Substitutions in a nanobody designed against an anti-anti-sigma factor

The starting design is a nanobody that sits against a mostly helical surface of an anti-anti-sigma factor from Streptomycetaceae, making contact mainly through CDR2 and CDR3. Every structure here, and every gain, loss or lack of change, is computed rather than measured.

Target: MSTQHDAPGDPLAGELPRIVAPHGDLDADTLGPLRHALTEAADAGQVVVLDARGITFADSSFLNLLLSTHQRTDLRVAAVPPQLARLLRIVGVDQVLKVYTTAEEALTA

Starting nanobody: QLQLVESGGGLVQAGGSMRLSCAASRNIDNFDGGWHRQAPGKQRELVAIIFSSKTSYADSVKGRFTISRDNTKNTVYLQMNSLKVEDTAVYYCAAVDVSRVERYWGQGTQVTVSS

Computed backbone of the complex, before any changes:
């Protein structure tokens, strides 16, 4: 079985994955809804699949949010568009985050 | 144009400590700072990144290495403690302008950890 133990003693941890699929440019001015969704999921101890297919631009605020979420829960990033993939690679964040080709792969990891 | 110059490398015994510095030729407050390393025959890999006060580390160095920056000196540091032979590599400073998706490298400094 691929199921992992999450937090010690929490029988509800990892019950259902949260899928989050932001669209458009993600910067300090537009990041609020995504930050809220990721914070809620992390507070609940949920596995999070970020479907990045619709992201057209991102800055360091977005990268910091992903890194913060990664430290608090099981964050899986999927379907990263080519321009965003280049950003992750040159910063080196792709070596820290769990990145998958598709959201389906991320859900079954 | 941005130039980065690493210093502080050298020979150290396993279990020892070393501090690397990366001086930038101009202000890098709005850049992500980073350290990467390349061991012989291997690809360059991320060691640590810093933006403002937030940091992230490769799993192999967590708890042993600390990245920091001093914006008044345009300098990024890497404090390396509990060094292991497998930490032997050329260490490269990086600065990334995220908005332009541009990365700048230093020329590297050799760190050799002997047993």
């Amino acid at each position: 079985m691929s199921t992992q133990h999450d937090a010690p003693g929490d029988p509800l941890a990892g019950e259902l994955p949260r899928i989050v699929a932001p669209h458009g440019d993600l910067d300090a001015d537009t990041l609020g809804p995504l930050r809220h969704a990721l914070t809620e999921a992390a507070d609940a101890g949920q596995v999070v699949v970020l479907d990045a297919r619709g992201i057209t631009f991102a800055d360091s605020s977005f990268l910091n949010l992903l890194l913060s979420t990664h430290q608090r829960t099981d964050l899986r990033v999927a379907a990263v568009p080519p321009q965003l993939a280049r950003l992750l690679r040159i910063v080196g964040v792709d070596q820290v985050l769990k990145v998958y080709t598709t959201a389906e792969e991320a859900l079954t990891a | 144009q941005l130039q980065l110059v690493e210093s502080g490398g050298g020979l150290v015994q396993a279990g020892g400590s070393m501090r690397l510095s990366c001086a930038a030729s101009r202000n890098i407050d709005n850049f992500d700072g980073g350290w990467h390393r390349q061991a012989p025959g291997k690809q360059r890999e991320l060691v640590a990144i810093i933006f403002s006060s937030k940091t992230s580390y490769a799993d192999s160095v967590k708890g042993r290495f600390t990245i920091s920056r001093d914006n008044t000196k345009n300098t990024v540091y890497l404090q390396m403690n509990s060094l292991k032979v497998e930490d032997t590599a050329v260490y490269y400073c990086a600065a990334v302008d995220v908005s332009r998706v541009e990365r700048y490298w230093g020329q590297g400094t050799q760190v050799t950890v002997s047993s």

Numbering runs sequentially along each chain, not by an antibody scheme. In the binder's CDR2, I49 rests on target V91 and V93, K54 on target N64, and S56 on target L67. CDR3 covers target D59, R86, L87, I90 and V91. Binder D32 hydrogen-bonds to target S60, and framework L46 meets target G92 and Q95. All substitutions are in the binder.

The first trial makes S53→D in CDR2, where the serine has no lasting contact with the target. The variant is predicted to bind more tightly and becomes the working design. The aspartate also lacks a steady partner, so its effect is probably indirect. Binder K54 now reaches target L67, S56 reaches target V96, and R103 bonds to the backbone of target R89, while D32 lets go of target S60 and L46 of target G92.

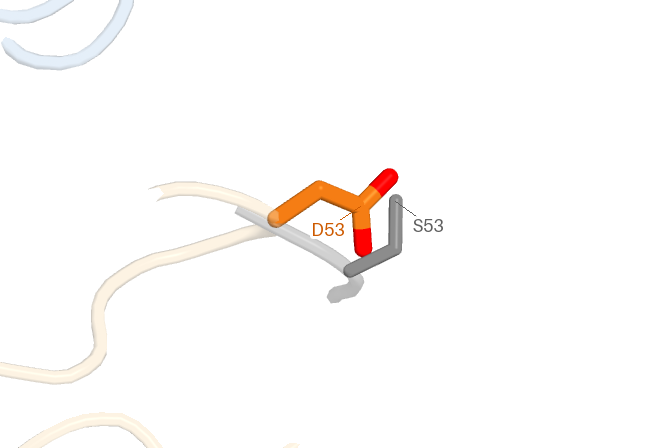
S53→D, with the old side chain gray and the new one orange; target residues, blue in close-ups, are too distant to appear here. Dashes in these pictures mark polar contacts in a single prediction; only those that persist from model to model count as bonds in the text.

Next comes I49→L + K54→T. In the working design, I49 lies against target G92 and V93, and K54 against target L67 and S68. The pair is predicted to bind more tightly, and both substitutions are kept. L49 settles against target L67 and V91, and T54 hydrogen-bonds to target N64 while still touching L67, although binder V101 loses its backbone bond to target R86. Better hydrophobic fit, the new polar bond or both could account for the gain.

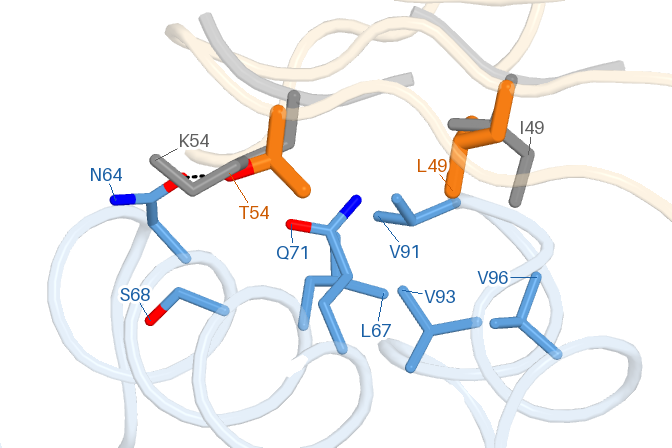
I49→L + K54→T, with target N64, L67, S68, V91 and V93.

In F51→T + E102→M, the original phenylalanine spreads across target S60, L63, N64, L67 and V91, whereas the glutamate only grazes target I90. This variant is predicted to bind far more weakly and is dropped. T51 hydrogen-bonds to target N64, binder T54 loses its own bond to that residue, and M102 stays peripheral. The lost hydrophobic cover at position 51 seems the likelier cause, though the substitutions are not separated.

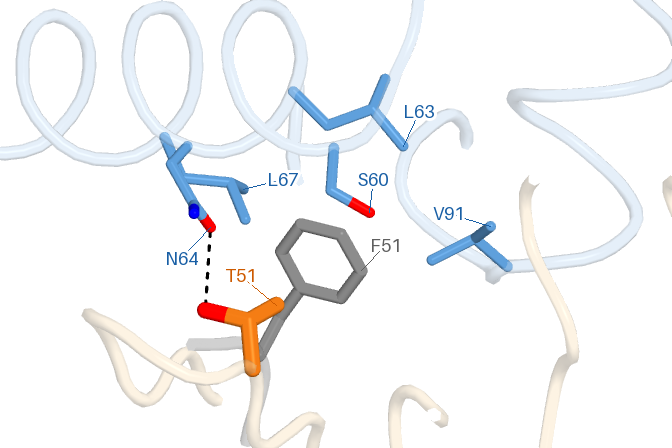
F51→T, with target S60, L63, N64, L67 and V91.

F51→Y + T54→N alters the same ring along with the threonine that touches target N64 and L67. The result is predicted to bind much more weakly, so the working design stands. Y51 retains only target S60, N54 touches target N64 without a hydrogen bond, and contacts with target Q71, Q95 and V96 are lost elsewhere. Such scattered losses suggest that the whole binder shifts.

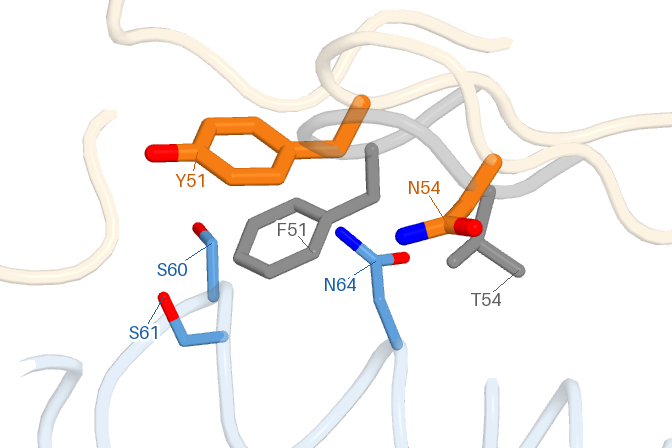
F51→Y + T54→N near target S60, S61 and N64, with the old binder overlaid on the new pose.

The fifth trial, F51→L + V98→P, replaces the ring and a CDR3 valine that contacts target D59, L63 and L87. It is predicted to bind more weakly and is set aside. L51 keeps target L63, N64 and L67, but P98 only skims target S60 and L87, and binder L49 trades target V91 for V93. Thinner packing or proline's constraint on the loop may be responsible.

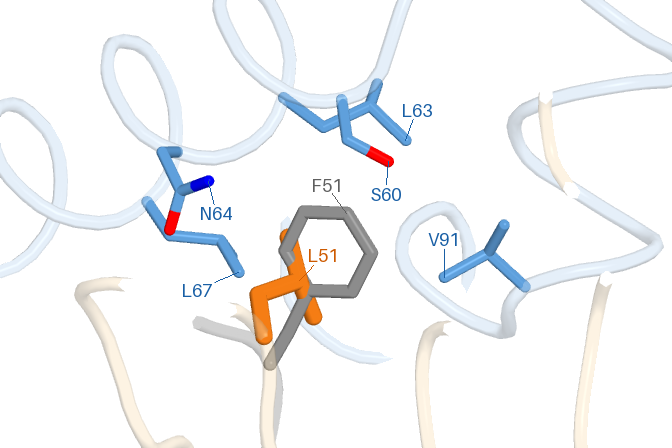
F51→L, with target S60, L63, N64, L67 and V91.

V98→I + V101→Y enlarges both that valine and another that lies on target R86, L87 and I90. The variant is predicted to bind more weakly, and both valines stay. I98 keeps target L87 but exchanges D59 and L63 for S60 and V91. Y101 holds the same partners as before and adds a backbone bond to target R86. These contacts do not clearly explain the decline.

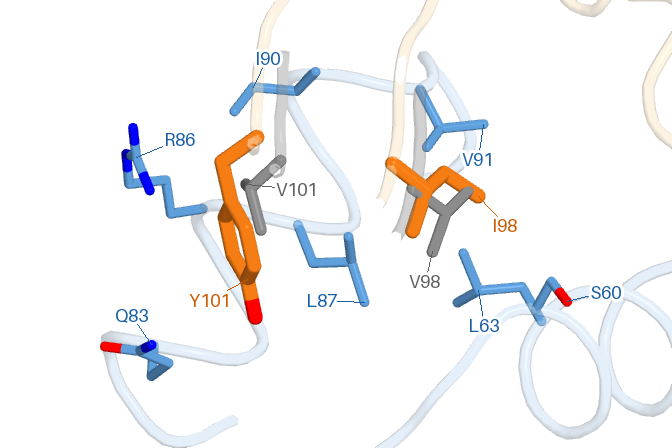
V98→I + V101→Y, with target S60, L63, R86, L87, I90 and V91.

T55→Y changes a residue whose backbone hydrogen-bonds to target Q71. Predicted binding is essentially unchanged, and the working design keeps threonine. Tyrosine makes the same bond, and it is probably tolerated because that contact runs through the main chain.

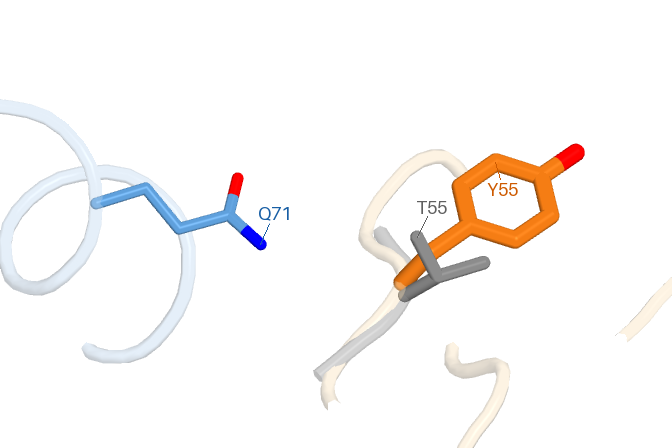
T55→Y beside target Q71.

D53→S + V98→P replaces an aspartate that just brushes target N64 and the valine on target D59, L63 and L87. This combination is predicted to bind far more weakly and is discarded. S53 remains marginal, and P98 touches only target V91. Undoing the earlier gain at position 53 and disturbing the CDR3 packing may both contribute.

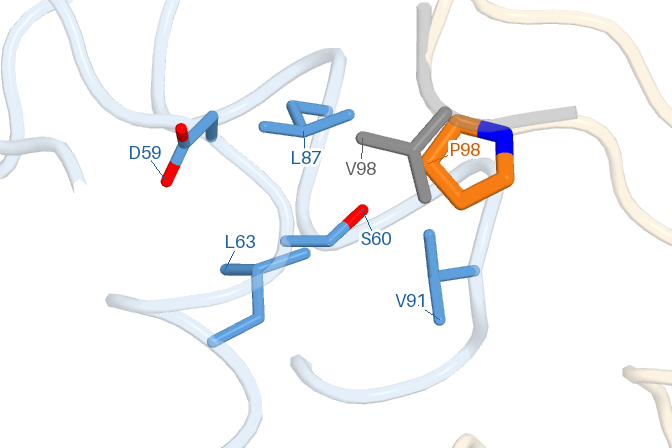
V98→P, with target D59, S60, L63, L87 and V91.

The ninth trial is F51→W + R103→Y. F51 covers the patch around target L63 and L67, while R103 rests on target I90 and bonds to the backbone of target R89 and I90. The variant is predicted to bind much more weakly and is not kept. It cannot be placed reliably on the target, so its contacts are unknown. Crowding by tryptophan and loss of the arginine's bonds are both plausible reasons.

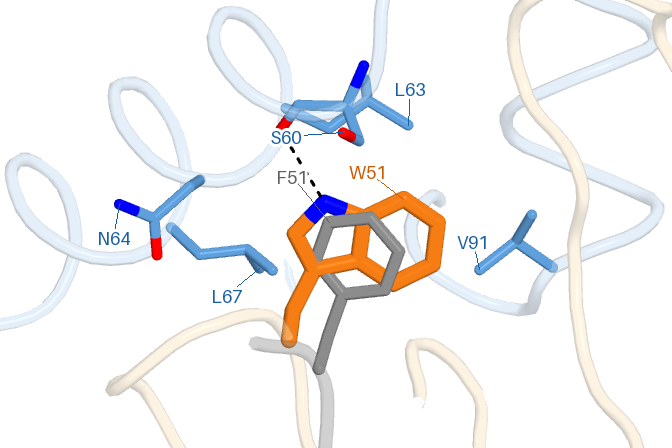
F51→W, with target S60, L63, N64, L67 and V91.

L49→K exchanges the leucine lying against target L67 and V91. With lysine, the nanobody is predicted to bind far more weakly, so leucine stays. No trustworthy arrangement of the complex emerges, but a likely explanation is the cost of burying a charge among hydrophobic side chains.

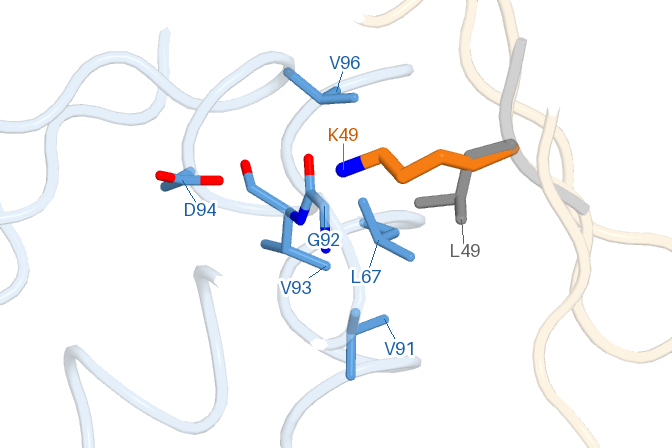
L49→K overlaid on the earlier design's pose, with target L67, V91, G92, V93, D94 and V96.

L49→V + V101→I shortens that leucine and lengthens the valine on target R86, L87 and I90. The pair is predicted to bind much more weakly and is dropped. V49 scarcely reaches target L67, V91 and V93, binder F51 loses target L67, and S56 loses target V96. I101 keeps the valine's partners and adds target Q83. The pattern points toward insufficient reach at position 49, without proving it.

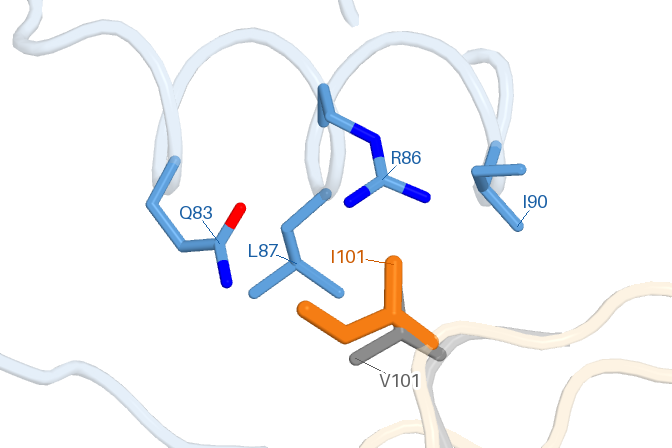
V101→I, with target Q83, R86, L87 and I90.

F51→V + T55→I replaces the ring spanning target S60, L63, N64, L67 and V91, and the threonine whose backbone bonds to target Q71. This variant is predicted to bind far more tightly and becomes the working design. V51 holds target L63, N64 and L67, and I55 preserves the backbone bond. Binder D32 regains its bond to target S60, L49 adds target V93, and T54 adds a backbone bond to target N64, while V98 loses target L63. A compact hydrophobic residue at position 51 may let its neighbors seat better, but isoleucine could share the credit.

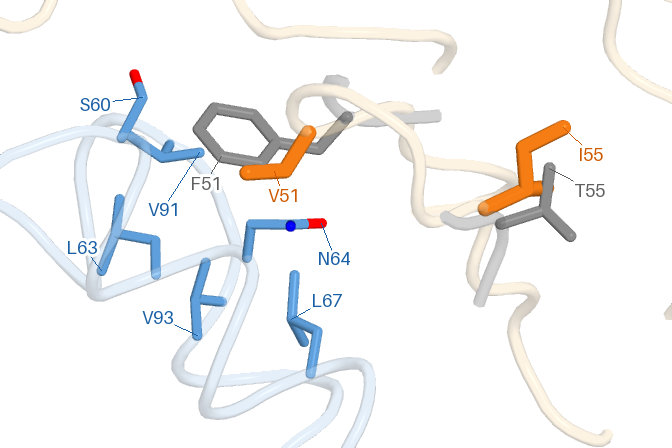
F51→V + T55→I, with target S60, L63, N64, L67, V91 and V93.

D32→Y changes the CDR1 aspartate that hydrogen-bonds to target S60. It is predicted to bind far more weakly than the working design and is set aside. Tyrosine bonds to the backbone of target S60 and lies against S60, L63 and V91. The added contacts do not explain the loss, though a ring may be too bulky here.

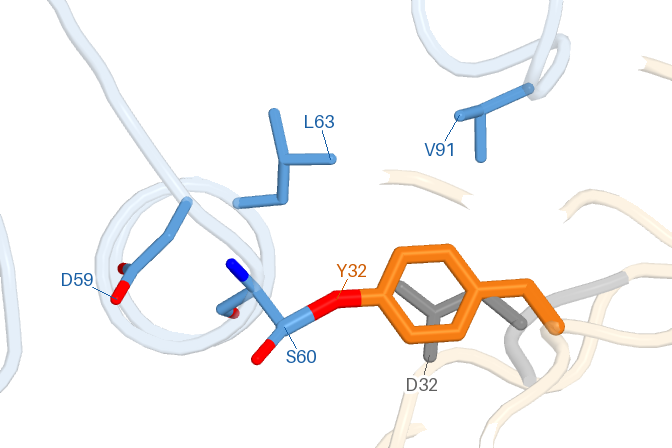
D32→Y, with target D59, S60, L63 and V91.

D32→F replaces the same partner of target S60. This version, too, is predicted to bind much more weakly, and aspartate stays. Phenylalanine touches target S60, L63 and V91 with no hydrogen bond. Since both rings fare poorly, with or without a bond, the aspartate's small size or charge probably matters.

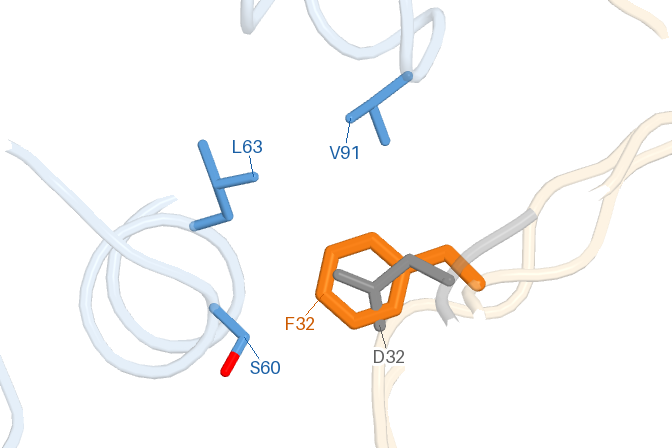
D32→F, with target S60, L63 and V91.

S56→L alters a serine resting on target V96. The variant is predicted to bind far more weakly and is not carried forward. Leucine keeps that contact and adds target L67 and Q71, so the contacts alone offer no explanation. One possibility is that the larger side chain crowds CDR2 against the helix.

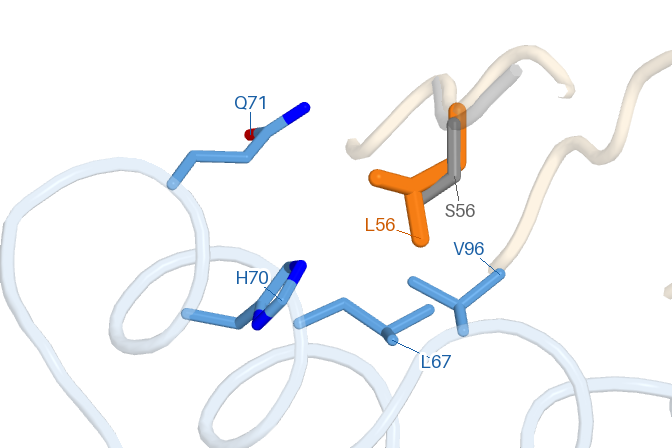
S56→L, with target L67, H70, Q71 and V96.

V51→L + D53→G changes the valine on target L63, N64 and L67 and the aspartate that lightly touches target N64. The pair is predicted to bind more weakly, leaving the working design as it is. L51 contacts target L63, L67 and V91 and forms a backbone bond to target N64, but the contacts that binder D32, L49 and T54 gained with F51→V + T55→I disappear. Extra bulk at position 51, a more flexible loop with glycine, or both may be the cause.

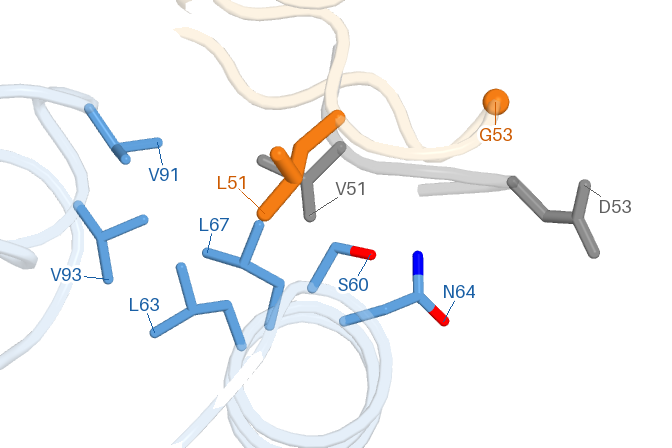
V51→L + D53→G, with target S60, L63, N64, L67, V91 and V93.

The best design overall carries I49→L + F51→V + S53→D + K54→T + T55→I. It is predicted to bind far more tightly than the start, and its interface is modelled with confidence.

Final nanobody: QLQLVESGGGLVQAGGSMRLSCAASRNIDNFDGGWHRQAPGKQRELVALIVSDTISYADSVKGRFTISRDNTKNTVYLQMNSLKVEDTAVYYCAAVDVSRVERYWGQGTQVTVSS

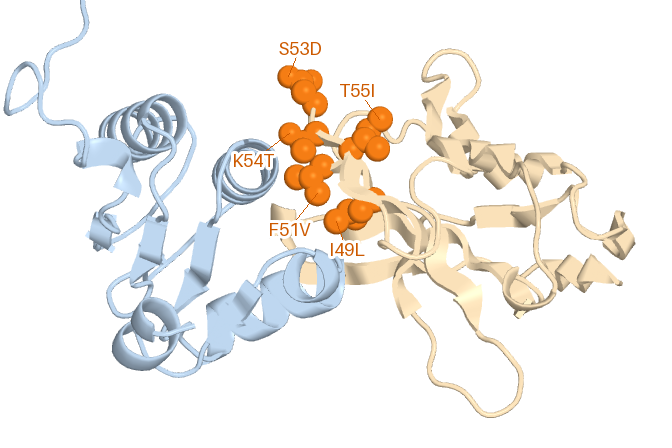
The whole final complex, with the target pale blue, the binder pale orange and the side chains that differ from the start as orange spheres.

Against this target, the predictions favor modest aliphatic side chains over the hydrophobic surface, with polar bonds around them. In CDR2, that means leucine at 49 reaching target V91 and V93, valine at 51 on target L63, N64 and L67, and threonine at 54 bonding to target N64. Isoleucine at 55 holds target Q71 through its backbone. These residues arrive in pairs, so their individual shares are uncertain. Aspartate is preferred to serine at 53 despite making little contact.

In CDR3, the favored design places binder V96 on target I90 and V91, V98 on target D59 and L87, and R103 within bonding reach of the backbone of target I90. Small polar residues suit the remaining sites, with binder D32 at target S60 and binder S56 at target V96. The predictions argue against lysine at binder position 49, aromatic rings at 32 and leucine at 56. On the less direct evidence of paired substitutions, they also disfavor valine at 49, proline at 98, and threonine, leucine, tyrosine or tryptophan at 51. On this surface, a side chain that fits beside its neighbors is expected to serve better than one that simply touches more of the target.